# Nanobody variants against the repressor NsrR

Target, the nitrite-sensitive transcriptional repressor NsrR from Paracoccaceae: MKLSHHSDYALRTMIQLATSGDELVSIRHIAQTYGISHNHLMKIVQGLGRAGFIETVRGRHGGLRLARPASEISLGALVRHTEGENGLVDCTGCLIAPACGLPSVLAEAMQAFLAVLDGYRLSDVASRSHMLRALFDIPTSAAPSQHALDPAQCHTN

Starting binder, a 121-residue nanobody: QVQLVESGGALVQPGGSLRLSCAASGFISSINAVRWYRQAPGKEREWVAGIIFRDGSTSYEDSVEGRFTISRDDARNTVYLQMNSLKPEDTAVYYCAATVVDSDGEADEYWGQGTQVTVSS

The two are predicted to dock like this:
């Protein structure tokens, strides 16, 4: 079982913002750091803004910052938002759905997973901020070096 | 849509005090936060202090914590920066900025013109 790419990129975005304090971080810089397309990141940012997790400051010198302190942001609340309300299984069109107990068992498992995450704040996973800040400040050089640090490798293991 | 006017900047001796004012007009009911910044000659503008209007929480840059106090007077639509124990290093133009955030998390920032603070003997 894996988090969606949407959730993964949203969490990585939040970690980067948590290490930047009150400084604005450009969407371009985040997209370059993690190798995410600009359009995909814009959709993630829109969702996070609507949910009240981030602020997007408009203008040439604009950027992103957390809407609340990282110590007030629940990791479970983030994952509930980014994964939505979908269950672990799709029972649409299933013959046995009226009598099947599988969806309720899997919902219990999902609640246990989210309950663990509710015990953590965004600040807990960004606790090595000096090391993270150094990694985020490594410039991505010209093409094809968009992978000077491949952020996707951080979560696939 | 929001206009900000700073005032209160002056020449003071080291150890002195000043109170800066940031008066807001226009669509002030939509302001989410006000922040003070300063810019010394030849340096980048830096954040000094901020206040979030919803809960009144305040925050300060390390070098001013304990010496500066940000506060708000809703009746006058004004945010203050009380600056105590001033040092020559505090010499700068001080700016206030107001942030307006919509329901999508999109924000606009509005800036005042700045007020000069000079700390010298």
């Amino acid at each position: 079982m894996k988090l969606s790419h949407h959730s993964d990129y949203a969490l990585r975005t939040m970690i980067q913002l948590a290490t930047s304090g009150d400084e604005l971080v450009s969407i371009r810089h985040i997209a370059q750091t993690y190798g995410i397309s600009h359009n995909h990141l814009m959709k993630i940012v829109q969702g996070l803004g609507r949910a009240g997790f981030i602020e997007t400051v408009r203008g040439r010198h604009g950027g992103l910052r957390l809407a609340r302190p990282a110590s007030e942001i629940s990791l479970g609340a983030l994952v509930r938002h980014t994964e939505g309300e979908n269950g672990l299984v799709d029972c649409t069109g299933c013959l046995i759905a009226p009598a099947c107990g599988l969806p309720s068992v899997l919902a219990e498992a999902m609640q246990a997973f989210l309950a663990v995450l509710d015990g953590y704040r965004l600040s807990d996973v960004a606790s090595r901020s000096h090391m993270l800040r150094a990694l985020f400040d490594i410039p991505t050089s010209a093409a094809p070096s968009q992978h000077a640090l491949d952020p996707a490798q951080c979560h696939t293991n | 849509q929001v206009q900000l006017v700073e005032s209160g900047g002056a020449l003071v001796q080291p150890g002195g005090s000043l109170r800066l004012s940031c008066a807001a007009s226009g669509f002030i009911s939509s302001i989410n936060a006000v922040r003070w910044y300063r810019q010394a000659p030849g340096k980048e503008r830096e954040w000094v202090a901020g206040i979030i209007f919803r809960d009144g929480s305040t925050s300060y840059e390390d070098s001013v914590e304990g010496r500066f106090t940000i506060s708000r007077d809703d009746a006058r639509n004004t945010v203050y920066l009380q600056m105590n124990s001033l040092k020559p290093e505090d010499t700068a133009v001080y700016y206030c900025a107001a942030t307006v955030v919509d329901s999508d998390g999109e924000a606009d920032e509005y800036w005042g013109q700045g007020t000069q603070v000079t700390v010298s003997s």

The site centred on NsrR strand residues Ile54 to Val57, Arg65 and Leu66. Around them lay Gly49, Arg50 and Glu72 in helices, and Asp22, Arg58 and Ala67 to Pro69 in loops. The starting binder engaged it mainly through CDR3.

All structures and binding effects described here were computed, and none was measured. Numbering is sequential along each chain and follows no antibody scheme. Each mutation was made in the parent, the best binder so far.

## Variant 1: p.Glu109Ile

Once p.Glu109Ile was in the sequence, predicted affinity was far lower. In the parent, CDR3 residue Glu109 formed a salt bridge with target Arg65. Isoleucine has no charge to offer that partner, and the variant could not be placed reliably on the target.

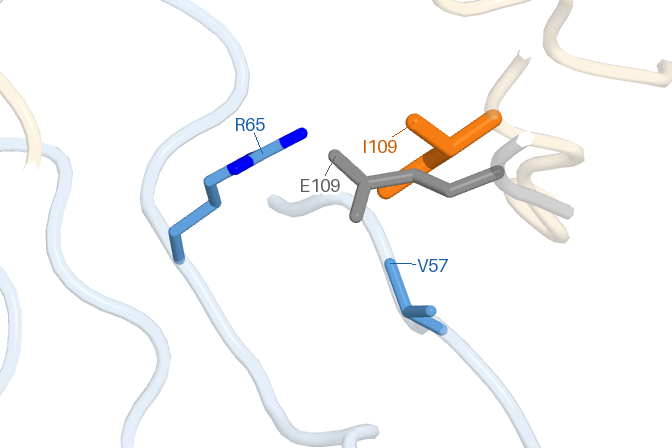
Close-up of p.Glu109Ile, with the old side chain gray, the new one orange, and target Val57 and Arg65 blue. Here and below, any dashes link polar atoms that lie close in one sampled model; the description keeps to bonds found in a majority of the models.

## Variant 2: p.Glu109Asn

The p.Glu109Asn mutation probably impaired binding severely, according to the prediction. Asparagine is polar, but shorter than glutamate and neutral, and no dependable complex emerged. Polarity alone apparently could not replace the salt bridge to target Arg65.

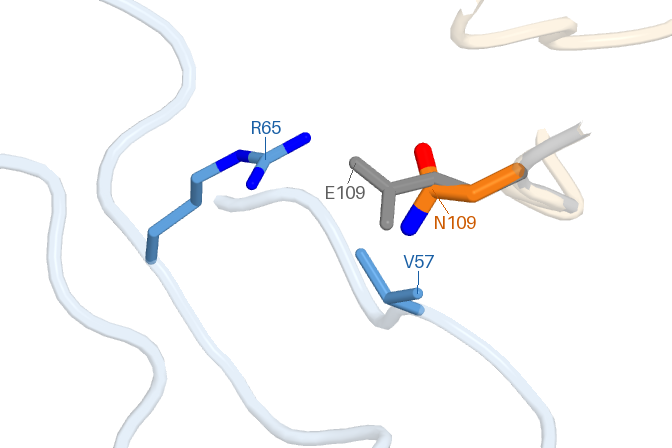
The p.Glu109Asn variant laid onto the parent's pose, with target Val57 and Arg65.

## Variant 3: p.Asp108Tyr

Following p.Asp108Tyr, computed affinity decreased sharply relative to the parent. Asp108 in CDR3 had rested against target Arg58 and paired with its charge. With tyrosine the binding geometry was uncertain, possibly through loss of the charge, added bulk, or both.

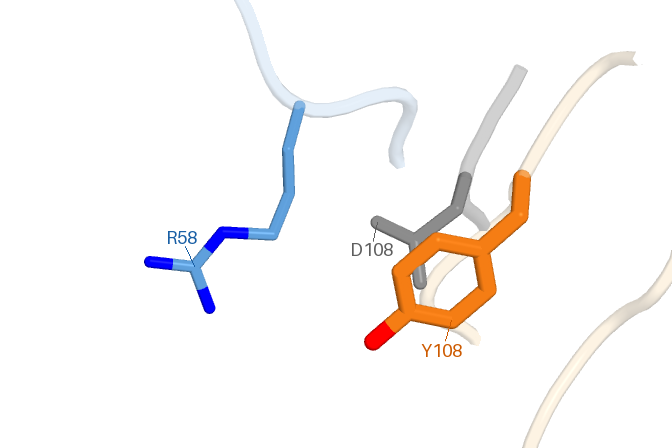
Close-up of p.Asp108Tyr with target Arg58.

## Variant 4: p.Ala107Ile

The affinity prediction for p.Ala107Ile was a steep decline from the parent. Ala107 in CDR3 had made backbone hydrogen bonds with target Thr56 and Arg58 while touching target Val57. The variant had no convincing bound arrangement. Such close backbone pairing may leave little room for a branched side chain.

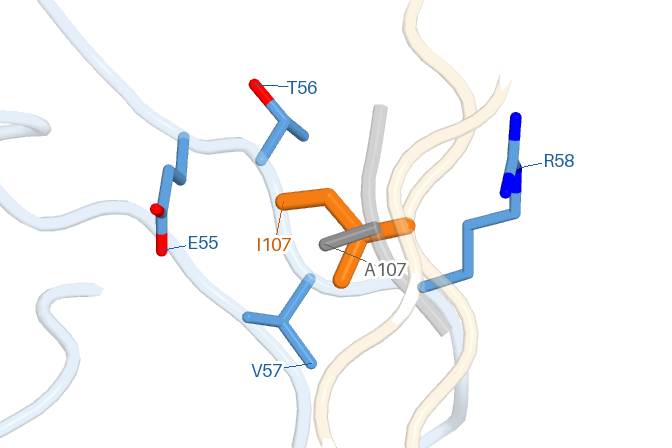
The p.Ala107Ile variant laid onto the parent's pose, with target Glu55 to Arg58.

## Variant 5: p.Glu109Phe

With p.Glu109Phe in place, the binder was expected to hold the target much more loosely. An aromatic ring can stack against arginine, but no reliable structure supported such a contact with target Arg65. Aliphatic, polar and aromatic replacements had all fared badly, suggesting that the negative charge mattered.

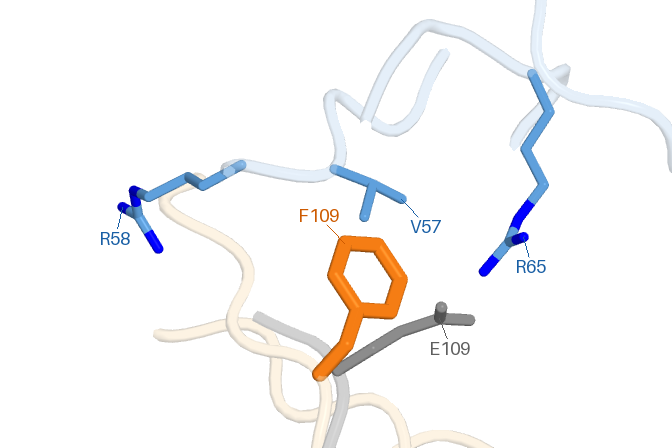
The p.Glu109Phe variant laid onto the parent's pose, with target Val57, Arg58 and Arg65.

## Variant 6: p.Ala107Tyr

Once p.Ala107Tyr was introduced, modelled affinity was much lower. As with isoleucine, the binder's placement was unresolved. A large ring plausibly kept CDR3 from approaching the backbone of target Thr56 and Arg58.

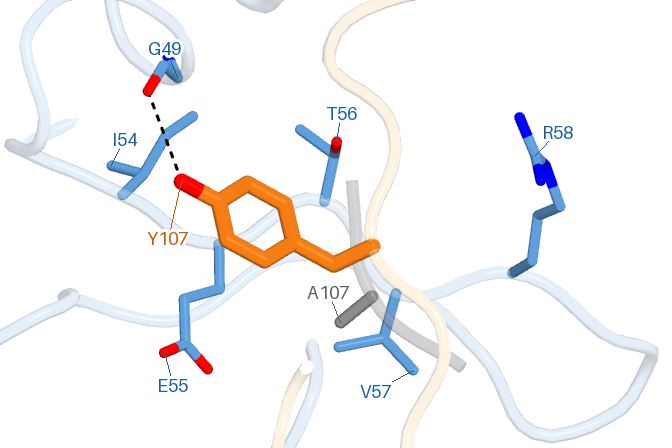
Close-up of p.Ala107Tyr with target Gly49 and Ile54 to Arg58.

## Variant 7: p.Arg35Gln

The p.Arg35Gln mutation was predicted to impair binding greatly. Arg35 in CDR1 had formed a salt bridge with target Asp22 while lying against the similarly charged target Arg65. Neutral glutamine gave no trustworthy complex, so the bridge seemed to outweigh any repulsion. The starting design remained the parent.

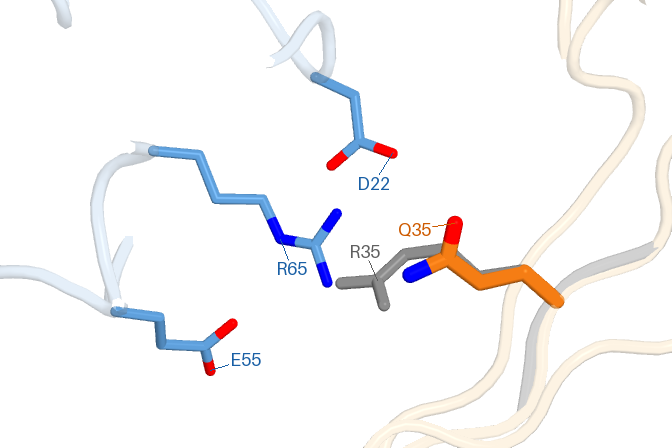
The p.Arg35Gln variant laid onto the parent's pose, with target Asp22, Glu55 and Arg65.

## Variant 8: p.Glu106Met

Following p.Glu106Met, predicted affinity increased over the parent. Glu106 in CDR3 had lain against target Thr56 and Arg58, forming a salt bridge with the latter. Methionine kept both packing contacts without the bridge. Because binder Asp102 and Asp108 already paired with that arginine, a flexible nonpolar chain may have been more useful than another acid. The mutation was carried forward.

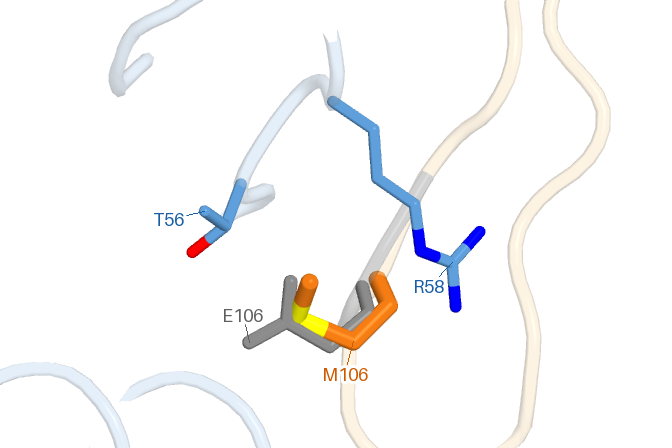
Close-up of p.Glu106Met with target Thr56 and Arg58.

## Variant 9: p.Arg35Ser

For p.Arg35Ser, computed affinity showed a large decline from the new parent. There, binder Arg35 bridged to both Asp22 and Glu55 of the target. Serine lacks the reach and charge to do so, which may explain why no credible binding mode was found.

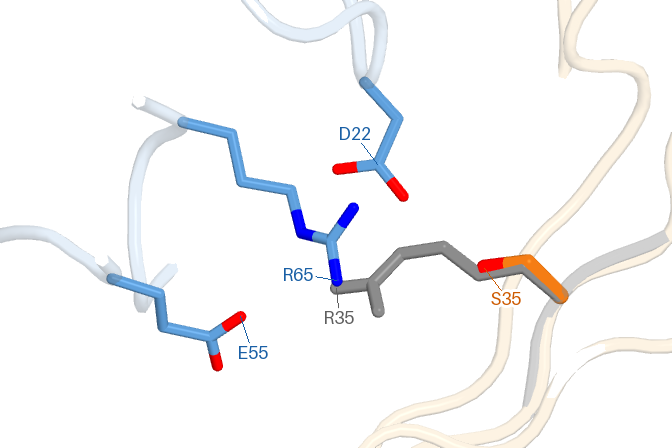
The p.Arg35Ser variant laid onto the parent's pose, with target Asp22, Glu55 and Arg65.

## Variant 10: p.Ala107Tyr

With p.Ala107Tyr added to the Met106 parent, the binder was predicted to bind far more loosely. Alanine had still paired with the backbone of target Thr56 and Arg58, and tyrosine again left the complex ill defined. Changing the neighbouring residue had apparently made no room for a ring.

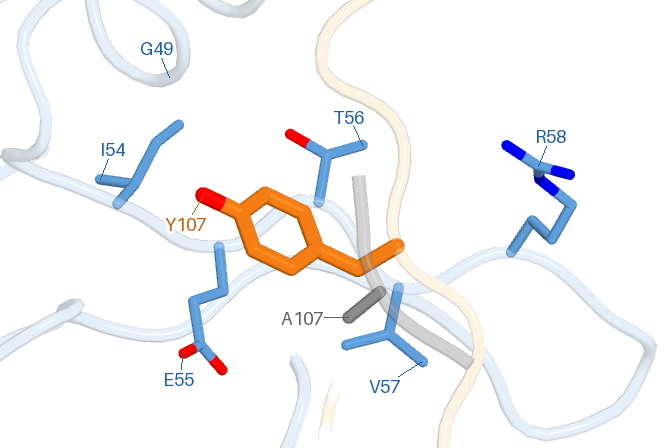
Close-up of p.Ala107Tyr beside target Gly49 and Ile54 to Arg58.

## Variant 11: p.Asp108Glu

Once p.Asp108Glu was in the sequence, expected affinity was lower. Glutamate kept the charge but lost the salt bridge to target Arg58 and found no stable partner. That arginine also lost its bridge to binder Asp102 and its backbone hydrogen bond to binder Ala107. The extra methylene seemed to upset a closely fitted arrangement, and aspartate was retained.

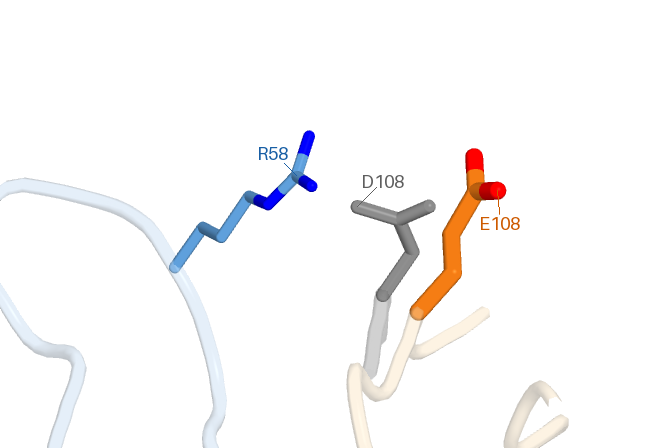
Close-up of p.Asp108Glu with target Arg58.

## Variant 12: p.Ser57Val

By the prediction, p.Ser57Val probably improved binding. Ser57 in the binder's CDR2 had only grazed target Glu72, whereas valine settled against both target Pro69 and Glu72. Target Arg68 also gained a contact with binder Ile52 and a salt bridge with binder Asp55. Valine's methyl groups likely suited the nonpolar proline ring and helped seat the loop. This variant became the parent.

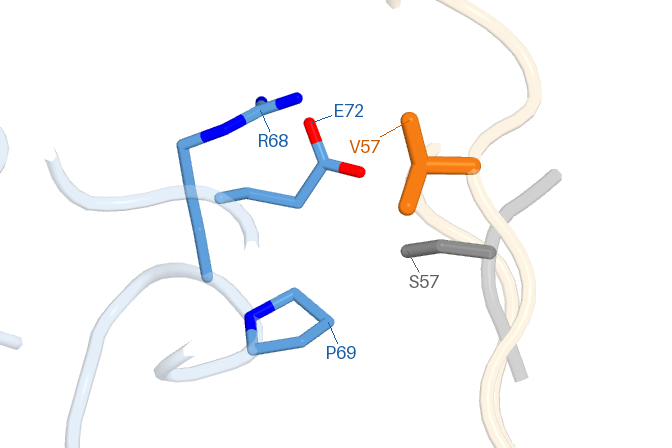
Close-up of p.Ser57Val with target Arg68, Pro69 and Glu72.

## Variant 13: p.Ser103Asp

Following p.Ser103Asp, modelled affinity was maintained at about the parent's level. At this CDR3 position, serine and aspartate alike only brushed target Gly49 and Arg50. The added charge formed no salt bridge, and the mutation was not kept.

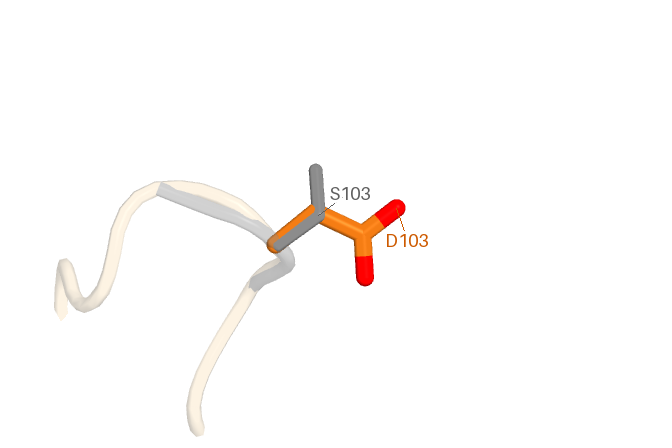
Close-up of p.Ser103Asp, with no target residue near enough to be drawn.

## Variant 14: p.Ile52Trp

The affinity prediction for p.Ile52Trp was an improvement over the parent. Ile52 in CDR2 had leaned on target Arg68. Tryptophan covered both target Arg68 and Pro69 and hydrogen-bonded to the backbone of target Ala67. Binder framework residue Tyr37 also gained a hydrogen bond to target Arg65. The indole's broad face and NH donor appeared well matched to this target loop, and the mutation was carried forward.

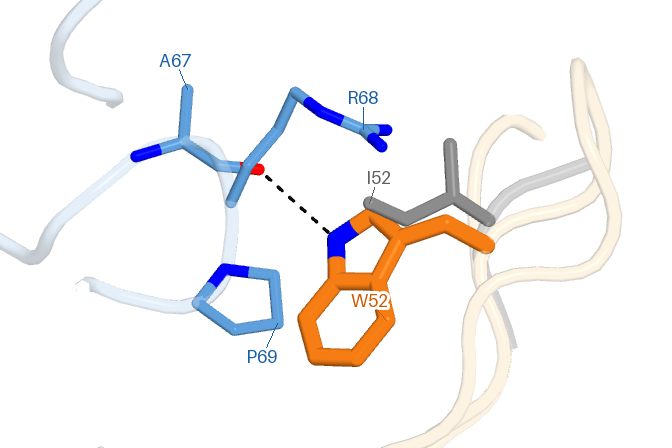
Close-up of p.Ile52Trp with target Ala67, Arg68 and Pro69.

## Variant 15: p.Gly105Ser

With p.Gly105Ser in place, the binder was expected to bind more loosely. Serine preserved this CDR3 position's backbone hydrogen bond with target Thr56, and added packing and a hydrogen bond at target Gly49. However, binder Val101 lost contact with target Glu55, and binder Asp104 lost its salt bridge to target Arg50. Accommodating a side chain may have shifted the loop, and glycine stayed.

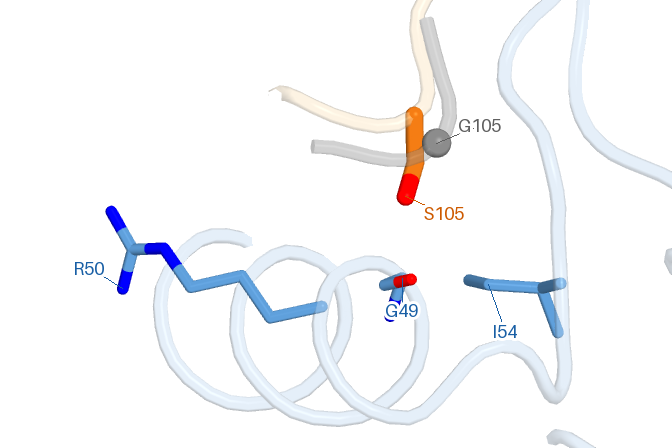
Close-up of p.Gly105Ser with target Gly49, Arg50 and Ile54.

## Variant 16: p.Arg35Trp

Once p.Arg35Trp was introduced, computed affinity was far lower. Tryptophan lay against target Asp22 and Arg65 but could not form arginine's salt bridges to target Asp22 and Glu55. Binder Trp47 and Trp52 gained contacts along target Gly21 to Glu23, while binder Val57, Ser59 and Thr99 lost theirs with target Glu72, Pro69 and Arg65, respectively. New packing seemingly could not replace the positive charge, and arginine was retained.

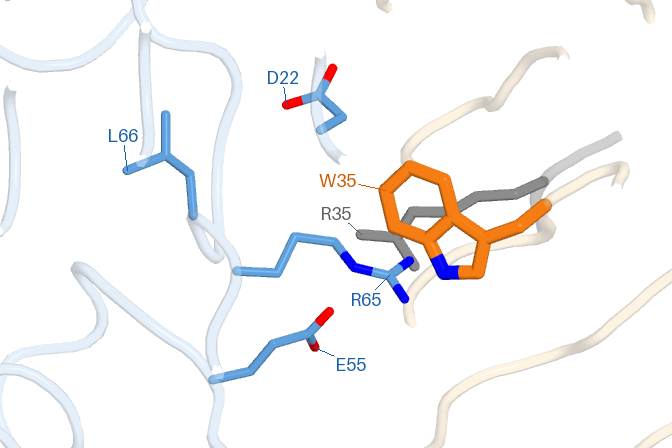
Close-up of p.Arg35Trp with target Asp22, Glu55, Arg65 and Leu66.

## Variant 17: p.Asp55Gly

The p.Asp55Gly mutation made essentially no difference to predicted binding. Asp55 in CDR2 had formed a salt bridge with target Arg68, and glycine made no lasting contact. The contacts did not explain why this loss was tolerated. The parent was unchanged.

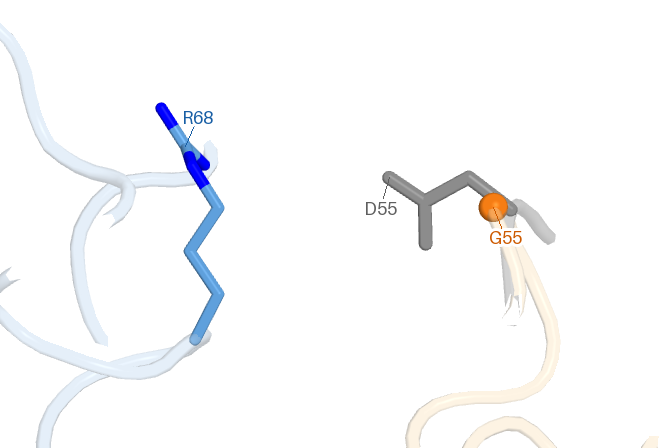
Close-up of p.Asp55Gly with target Arg68.

## Final design: p.Ile52Trp, p.Ser57Val and p.Glu106Met

Variant 14 was the best design overall, with a confidently modelled interface and far better predicted binding than the start.

Final sequence: QVQLVESGGALVQPGGSLRLSCAASGFISSINAVRWYRQAPGKEREWVAGIWFRDGVTSYEDSVEGRFTISRDDARNTVYLQMNSLKPEDTAVYYCAATVVDSDGMADEYWGQGTQVTVSS

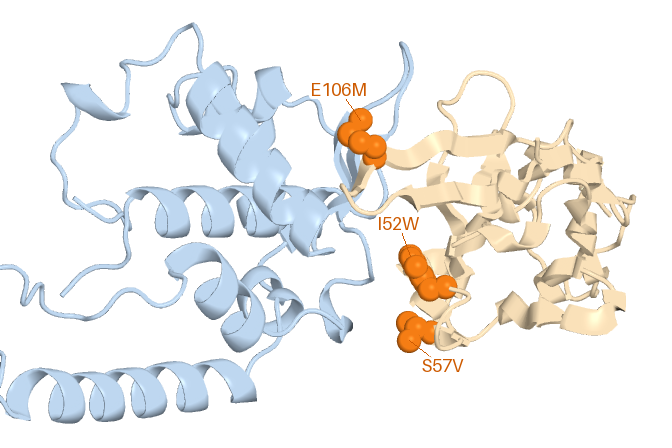
The whole final complex, with the target pale blue, the binder pale orange, and side chains that differ from the start as orange spheres.

## What NsrR wants from a binder

The predictions favored a CDR3 paired closely with the backbone of target Thr56 and Arg58, through small residues at binder Gly105 and Ala107. They also favored specific charges: binder Asp108 for target Arg58, binder Glu109 for target Arg65, and binder Arg35 for target Asp22 and Glu55. Binder Asp102 and Asp104 bridged to target Arg58 and Arg50, respectively, but were never varied.

Around this core, nonpolar packing was preferred: binder Met106 against target Thr56 and Arg58, binder Val57 against target Pro69 and Glu72, and binder Trp52 along target Ala67 to Pro69. An acid at binder position 55 or 103 made little predicted difference. The changes to avoid, on these predictions, were removing the charge at binder positions 35 or 109, replacing Asp108 even with glutamate, and adding bulk at 105 or 107.